Designing a minibinder against 3-dehydroquinate dehydratase

The target is 3-dehydroquinate dehydratase from Streptomycetaceae, an enzyme of the shikimate pathway to aromatic amino acids.

Target sequence: MSQSPALRVLVLNGPNLNLLGERDPALYGTATLADVTDNVTRLAKELDVAVDFAQHNSEGDVVDALQRARHDYDAVILNPGPLSHSSLPVRDVVHVISTPVVEVHISNVVSRGGYHEKLVTAPAAAAVICGCGIYGYELALRLIVQRYAPAAAADRQA

Starting binder, 77 residues: MRVVFRTRDGTVIVIGPDPARLPEQLDDGSLDAAEVARLFAERLQARSDEVFESIDAVFRFAREAWREAQEEARRRR

The predicted pose of the binder on its target:
Amino acid sequence: MSQSPALRVLVLNGPNLNLLGERDPALYGTATLADVTDNVTRLAKELDVAVDFAQHNSEGDVVDALQRARHDYDAVILNPGPLSHSSLPVRDVVHVISTPVVEVHISNVVSRGGYHEKLVTAPAAAAVICGCGIYGYELALRLIVQRYAPAAAADRQA
Amino acid sequence: MRVVFRTRDGTVIVIGPDPARLPEQLDDGSLDAAEVARLFAERLQARSDEVFESIDAVFRFAREAWREAQEEARRRR
Repeated sequence: MSQSPALRVLVLNGPNLNLLGERDPALYGTATLADVTDNVTRLAKELDVAVDFAQHNSEGDVVDALQRARHDYDAVILNPGPLSHSSLPVRDVVHVISTPVVEVHISNVVSRGGYHEKLVTAPAAAAVICGCGIYGYELALRLIVQRYAPAAAADRQA
Repeated sequence: MRVVFRTRDGTVIVIGPDPARLPEQLDDGSLDAAEVARLFAERLQARSDEVFESIDAVFRFAREAWREAQEEARRRR
């Protein structure tokens, strides 16, 4: 059994995601960030991955968290919320840090018009997952483990 | 059903046409959301083997596929 986790992952939620479960249930469902945290924590234990969780309503706090992730984490799961459609600062920080960032959207952004048509931050991401509900966070964690875990690297060399 | 795309520079895109979330996203609320989701997934899958130039190219295709799936569902009812 491993005595330390194979990877350390930050789950970072942008503006308004603290209201998940209270807004637009037809679009986002009734699950909360606590439900996301519980589901991801359970899966992380199965996969032997350490996970931390953060949510910020400030663009600057999201940028700062991504900058710090270079030092503290092997990967980031980012749901940028509305910043995904507008934030050049988030796009730029995701582009410049070597830490892989997987972008998650709970809704199917493809079906939405207007300002939702543009995914400003997505081009810098290592992967984009949308339209899978809160399961998108678990898919992101599985993708990260598959691509970056030392056990997966060892298997490729063997 | 989830459909996976890849770009030339190695980005992975996963699009899940979850029918439970689609009814409020339909252009015409009388359309069958499960049928639209199935037709959307079929259209996405038709090009899932292609390596796309960019994330933008994937989403342009996906938005067109969404429009076309609804148009086809409308014709079939």

The site centres on the target's strand from A127 to C130. Around it lie a short helix from V109 to S111, the stretch from H116 to P123, and a helix bearing Y135, L139 and R147.

Every structure and outcome here is a computed prediction, untested by experiment. A script picks the replacements, all in the binder, and each mutant is built on and compared with the best design so far.

1. Problem: Is T11A/E24K/A62Q predicted to help binding, hinder it, or neither? Solution: A large predicted hindrance. Beforehand, the binder's T11, on strand 2, grazes the target's A125 to A127, while E24 on helix 1 meets the target's A26 and A62 on helix 3 meets its V110. The mutant cannot be placed reliably. Glutamine may crowd V110, but the charge reversal at position 24 could also matter.

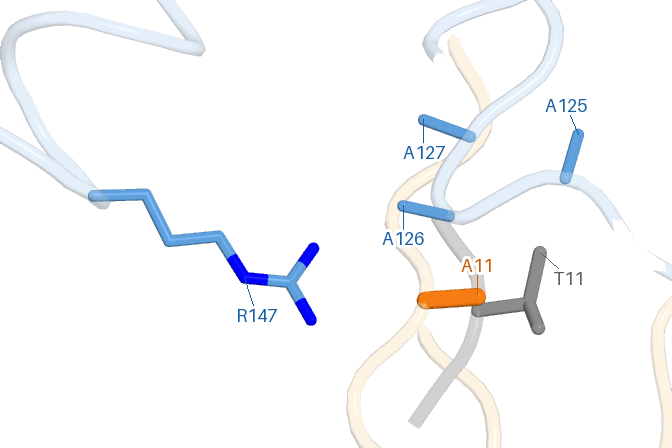
T11A beside the target's A125, A126, A127 and R147, with the old side chain gray, the new one orange and target residues blue. Dashes in these pictures mark polar contacts in a single prediction; only those that persist from model to model count as bonds in the text.

2. Problem: Is predicted binding lower or higher after R2Q/I15V? Solution: Much lower, in the model. The binder's R2, on strand 1, lies against the target's C132, Y135 and L139, whereas glutamine reaches only C132. At position 15 on strand 2, valine keeps isoleucine's contact with the target's C130. The visible loss suggests that arginine's long reach is useful, though either replacement could contribute.

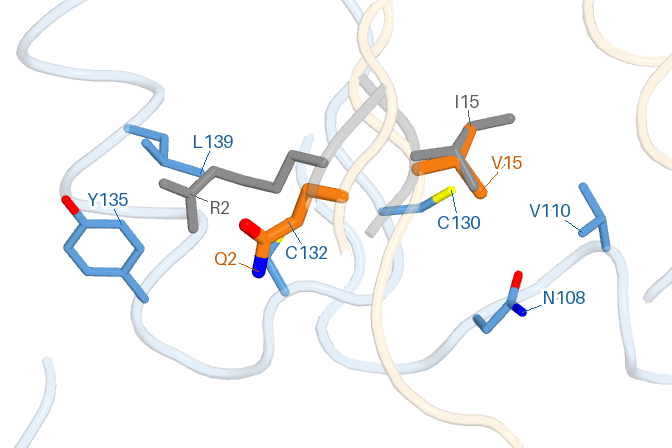
R2Q/I15V with the target's C130, C132, Y135 and L139.

3. Problem: With E24F/R63D, would the binder be expected to hold the target more firmly? Solution: No, far less firmly, by prediction. The binder's R63, on helix 3, rests against the target's V110 and E117 and hydrogen-bonds to the backbone of R112 and E117. Aspartate cannot donate those bonds and would bring negative charge near E117. Phenylalanine also adds bulk by the target's A26, and no dependable complex emerges to separate the effects.

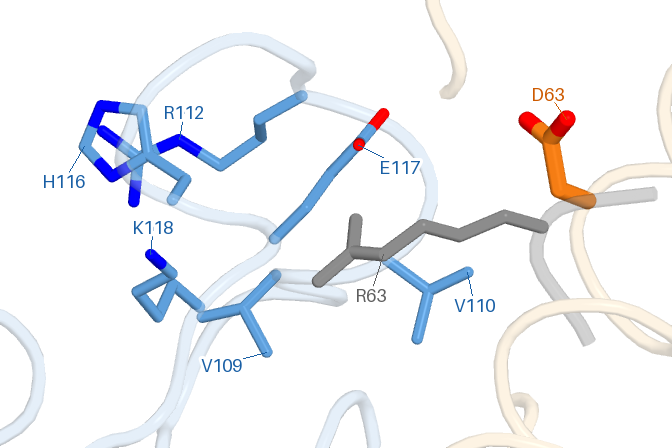
R63D near the target's V110, R112 and E117.

4. Problem: What is the predicted verdict on I15L/F59Y: a help, a hindrance, or neither? Solution: A major hindrance, as modelled. The binder's F59, on helix 3, sits among the target's nonpolar V110, L119, V128 and C130. Tyrosine leaves V128 and C130 and hydrogen-bonds to the backbone of V109 and H116. The binder's R63 gains a salt bridge to the target's E117, but its F40 loses the target's V110. With L15 still touching the target's C130, the polar gains seem a poor trade for the nonpolar fit.

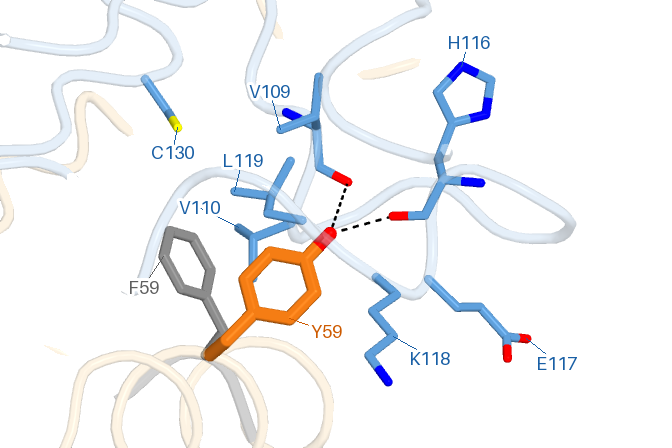
F59Y among the target's V109, V110, H116, L119 and C130.

5. Problem: Does modelled binding fall or rise after P17V/R21Q/E53D? Solution: It is predicted to rise, making this the best design so far. The binder's R21, on helix 1, leans on the target's Y28; glutamine instead brushes I106 and G131 to G133. Position 17 on strand 2 remains marginal, near the target's G131, and loop position 53 has no lasting contact either way. Valine suits a strand better than proline does, but the contacts do not explain the gain.

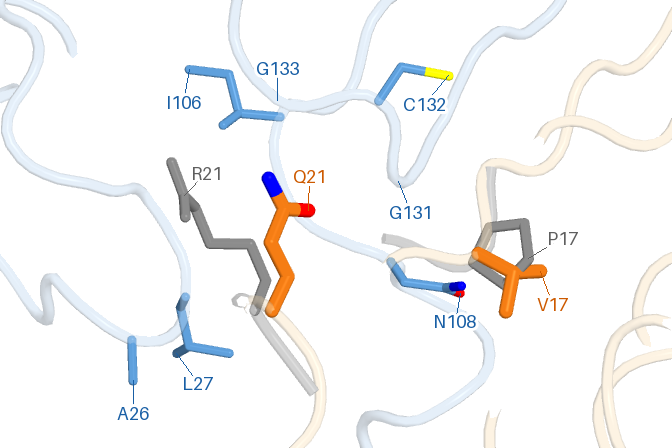
P17V and R21Q near the target's I106, N108 and G131 to G133.

6. Problem: Would V12I/I15N/Q25M give a firmer predicted hold? Solution: No, a far weaker one is predicted, with no trustworthy binding mode. The binder's V12 pairs its backbone with the target's V128 and touches L143, and I15 now covers the target's V110 and C130. Asparagine would put a polar amide on that greasy surface. On helix 1, methionine would also give up Q25's hydrogen bond to the target's S111. Any of the three may share the blame.

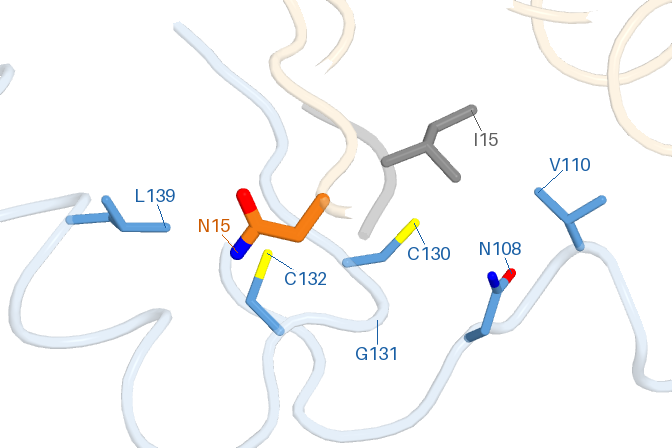
I15N, with the mutant laid onto the earlier design's pose, near the target's V110 and C130.

7. Problem: Should we expect G16I/F59L to help binding, hinder it, or do neither? Solution: The model says it hinders greatly, and finds no convincing placement. The backbone of the binder's G16, on strand 2, hydrogen-bonds to the target's N108 and pairs with C130. Glycine allows a close approach that a branched side chain may block. Leucine at position 59 also offers less surface to the target's nonpolar patch than the ring does.

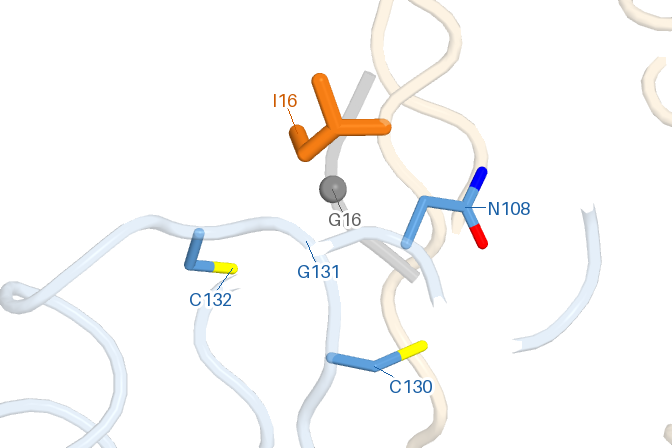
G16I beside the target's N108, C130 and G131.

8. Problem: Is computed binding lower or higher after I13E/G16N/A62L? Solution: Far lower, as computed, and the binder's position becomes uncertain. Asparagine adds a side chain where G16 meets the target's N108 and C130, and leucine enlarges the residue facing its V110. Glutamate puts a charge on strand 2, where I13 only skims the target's V128. Crowding is plausible, though no replacement is isolated.

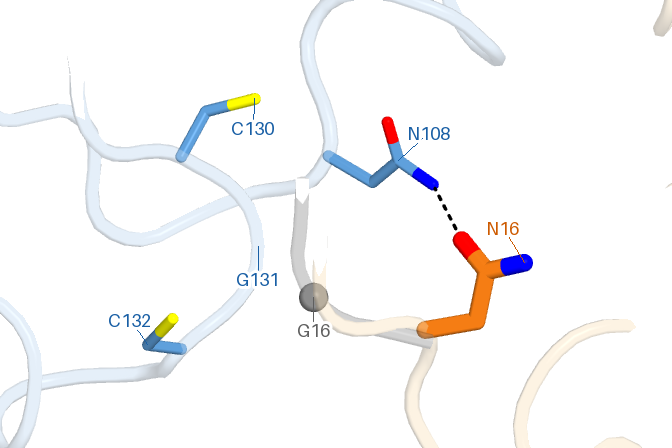
G16N beside the target's N108, C130 and G131.

9. Problem: With T11G/A34E, would the modelled binder grip more firmly? Solution: Yes, it is predicted to, and this becomes the best design so far. Position 11 goes from grazing the target's A125 to A127 to grazing only A126, while the backbone of the binder's neighbouring G10 gains a hydrogen bond to the target's R147. Glycine's flexibility may allow that adjustment. Position 34, on helix 2, stays off the interface, though an indirect effect is possible.

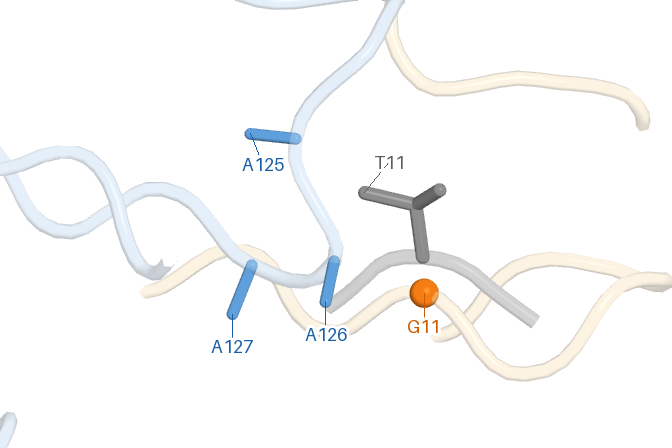
T11G next to the target's A125, A126 and A127.

10. Problem: How does the model judge G16F/R63W: help, hindrance, or neither? Solution: A severe predicted hindrance, without a credible complex. Phenylalanine puts a ring where the binder's G16 lies close to the target's C130. Tryptophan replaces R63, which at this stage hydrogen-bonds to the target's backbone at V109, V110 and E117. A rigid ring is unlikely to mimic arginine's flexible reach and multiple donors.

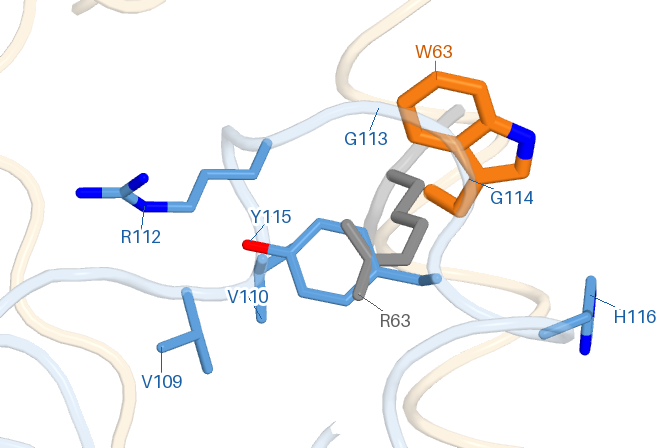
R63W near the target's V109, V110, R112 and H116.

11. Problem: Is predicted binding lower or higher after G10D/V17M? Solution: Neither; it is modelled as essentially the same, so the best design so far stands. The binder's D10 keeps the backbone hydrogen bond to the target's R147, and M17 only brushes the target's N108 and G131. Elsewhere, the binder's Q21 and L22 engage the target's N108 and its P23 meets the target's S111. These gains may offset Q25 losing the target's L27 and S111, and I15 losing its V110.

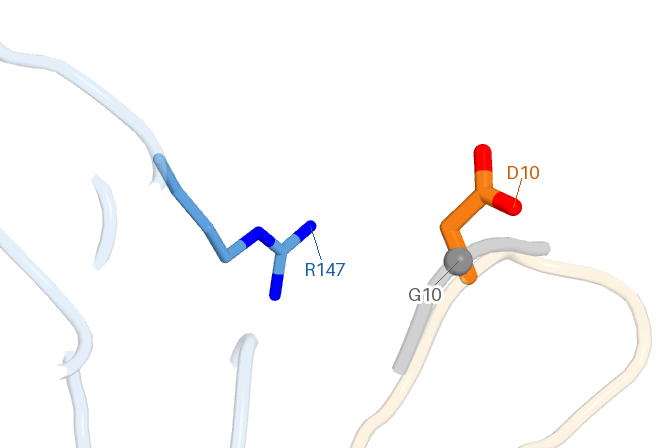
G10D beside the target's R147.

12. Problem: Would F59Y/A62I/W66L be expected to tighten the binder's hold? Solution: No, the predicted hold is much looser. Originally these helix 3 residues cover the target's nonpolar patch, with A62 on V110 and W66 on S111. The mutant docks differently: Y59 meets the target's L139, R142 and L143 and hydrogen-bonds to Q157, while I62 and L66 hardly reach the target. Reshaping this face apparently spoils its fit to the original site.

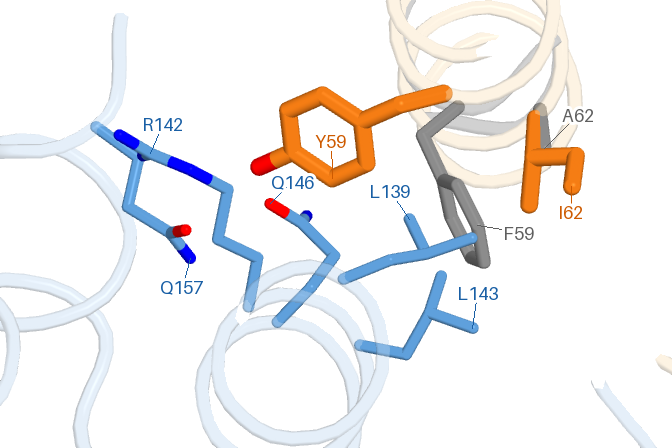
F59Y and A62I, with the old binder laid onto the new pose, near the target's L139, R142, L143 and Q157.

13. Problem: Is G16L/D56E a help, a hindrance, or neither for predicted binding? Solution: A large hindrance in the model, which settles on no reliable arrangement. The binder's D56, on helix 3, only skims the target's P123, and glutamate keeps its charge. Leucine in place of G16 is the likelier cause. Isoleucine, asparagine, phenylalanine and leucine there all accompany the same result, suggesting too little room beside the target's C130.

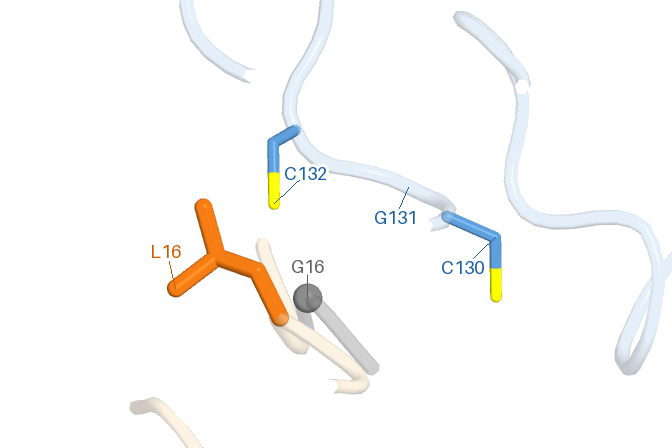
G16L beside the target's C130, G131 and C132.

14. Problem: Does computed binding go down or up after V12W/R63L? Solution: It is predicted to go down sharply. The binder's V12 pairs its backbone with the target's A126 and V128; tryptophan keeps only the V128 pairing and touches L143. L63 still contacts the target's V110 and E117 but cannot make arginine's hydrogen bonds, and the binder's I15 slips off V110. Nonpolar contact seems not to compensate for the lost bonds.

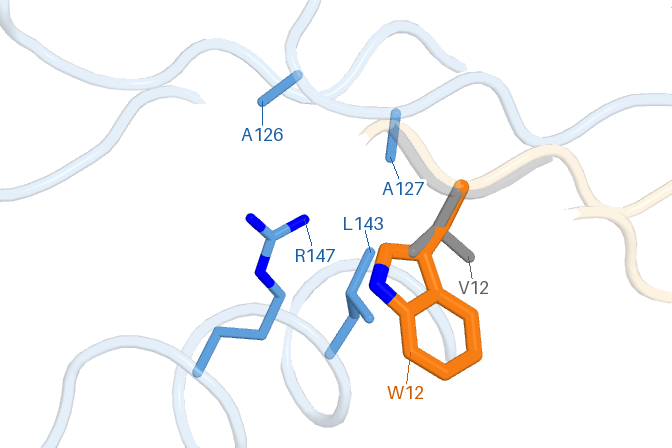
V12W near the target's A126, A127, L143 and R147.

15. Problem: With V17A/F59E, would the predicted grip be firmer? Solution: No, less firm, as modelled. Position 17 still just grazes the target's G131. Glutamate at 59 gives up the target's V110, V128 and C130, contacting K118 and L119 and hydrogen-bonding to L119's backbone. The binder's I15 also loses V110. New contacts, including a salt bridge from the binder's D56 to the target's K118, may explain why this loss is milder than for other mutants that replace F59.

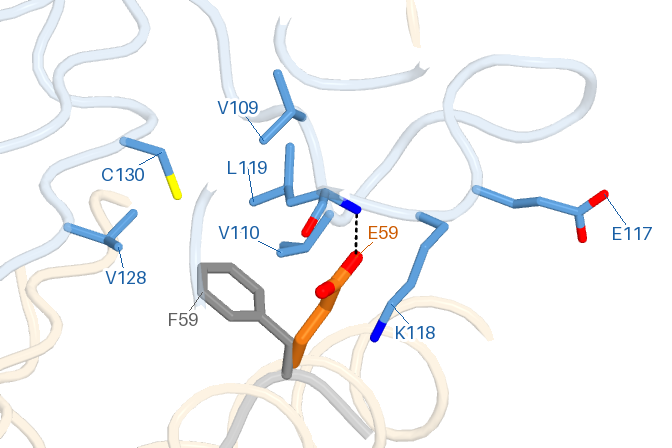
F59E among the target's V110, K118, L119, V128 and C130.

16. Problem: What is the computed verdict on I13V/E50R: help, hindrance, or neither? Solution: A predicted help, giving a new best design so far. Valine, like isoleucine, favors strands, and it makes the same faint contact with the target's V128. The charge reversal at binder position 50 lies in a loop away from the interface. The binder's R63 even loses its nonpolar contact with the target's V110, so the contacts leave this improvement unexplained.

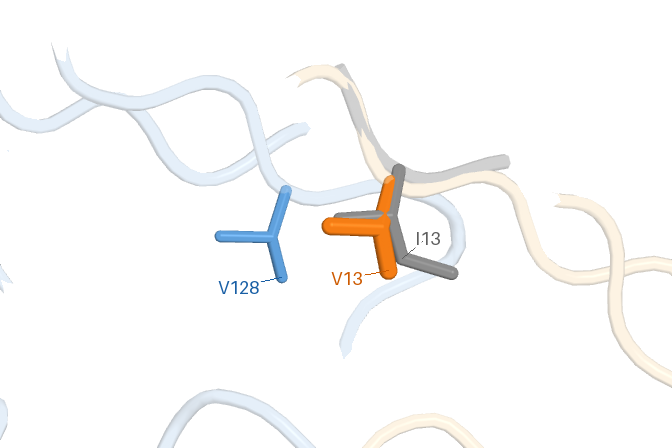
I13V beside the target's V128.

17. Problem: Is modelled binding lower or higher after V12D/Q25L? Solution: Much lower, by prediction. The binder's D12 forms a salt bridge with the target's R147, but its backbone pairing with A126 disappears, as does G10's bond to R147. L25 contacts the target's L27, S111 and R112 but loses glutamine's hydrogen bond to S111. The binder's R63 regains the target's V110, while its R2 loses Y135. Aspartate is a poor strand former and may unsettle the pairing.

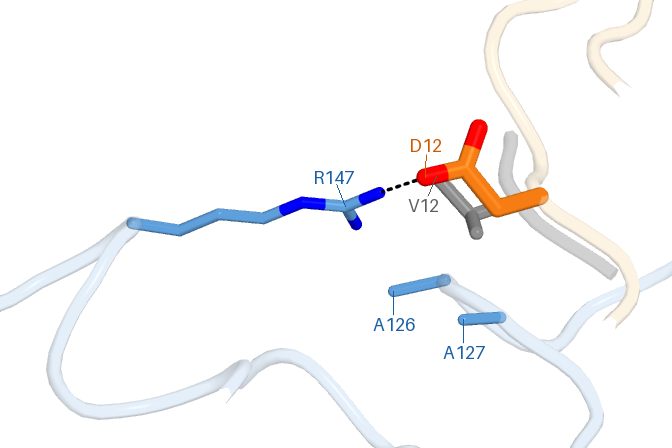
V12D near the target's A126, A127 and R147.

18. Problem: Would G10N/V14T be expected to make the binder hold on more firmly? Solution: No, far less firmly, in the model. The binder's N10 keeps the bond to the target's R147. T14, like valine, pairs with the target's V128 and C130 and lies against I129. The binder's Q21 gains contacts with the target's G131 and G133, while R2 loses Y135. These shifts hardly explain so large a drop; placing a hydroxyl against nonpolar I129 may be costly.

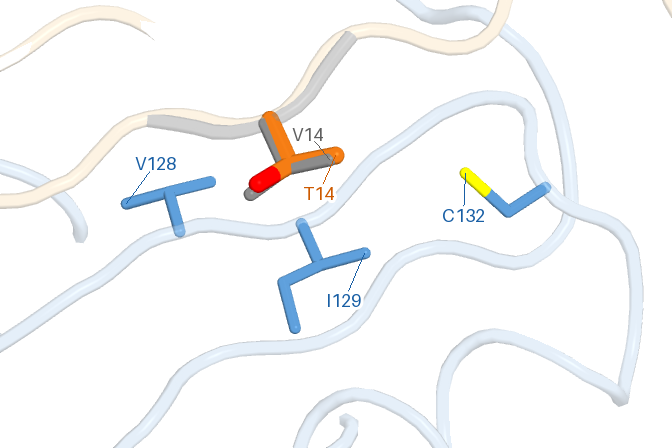
V14T with the target's V128, I129 and C132.

19. Problem: Does R2W/D56V help predicted binding, hinder it, or neither? Solution: It is predicted to hinder it badly, leaving no dependable docking position. The binder's R2 stretches across the target's C132, Y135 and L139, and D56 now rests against its P123. Tryptophan is large but lacks arginine's flexibility and charge, while valine removes another charge and suits a helix poorly. Either could be responsible.

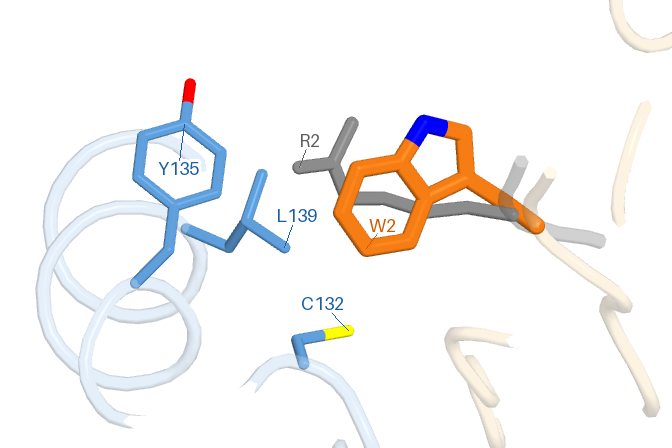
R2W near the target's C132, Y135 and L139.

The best design overall is mutant 16, which combines P17V/R21Q/E53D, T11G/A34E and I13V/E50R. It is predicted to bind far better than the starting design, with a confidently modelled interface.

Final sequence: MRVVFRTRDGGVVVIGVDPAQLPEQLDDGSLDAEEVARLFAERLQARSDRVFDSIDAVFRFAREAWREAQEEARRRR

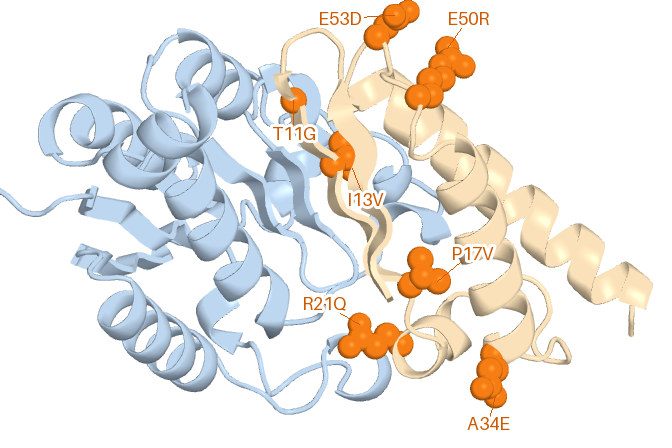
The final complex, with the target pale blue, the binder pale orange and side chains that differ from the start as orange spheres.

So what does this target want? Since replacements always come in groups, single-position preferences are inferences. The predictions favor a binder strand that pairs with the target's A126, V128 and C130, with valine at 12 and 14, isoleucine at 15 and glycine at 16. The backbone at binder position 10 bonds to the target's R147, and that position can tolerate aspartate.

They also favor a helix laid over the target's V110, L119 and P123, with nonpolar I55, aromatic F59, small A62 and W66 against the target's S111. Around this core, the binder's long, flexible R2 reaches the target's Y135 and L139, R63 bonds to the target's backbone at E117, and Q25 bonds to its S111.

The predictions argue against any side chain at 16, extra bulk at 62, polar groups at 14, 15 or 59, and trading existing hydrogen bonds or nonpolar fit for a new salt bridge. Every predicted improvement leaves the core residues unchanged and comes from the edge of the interface or beyond.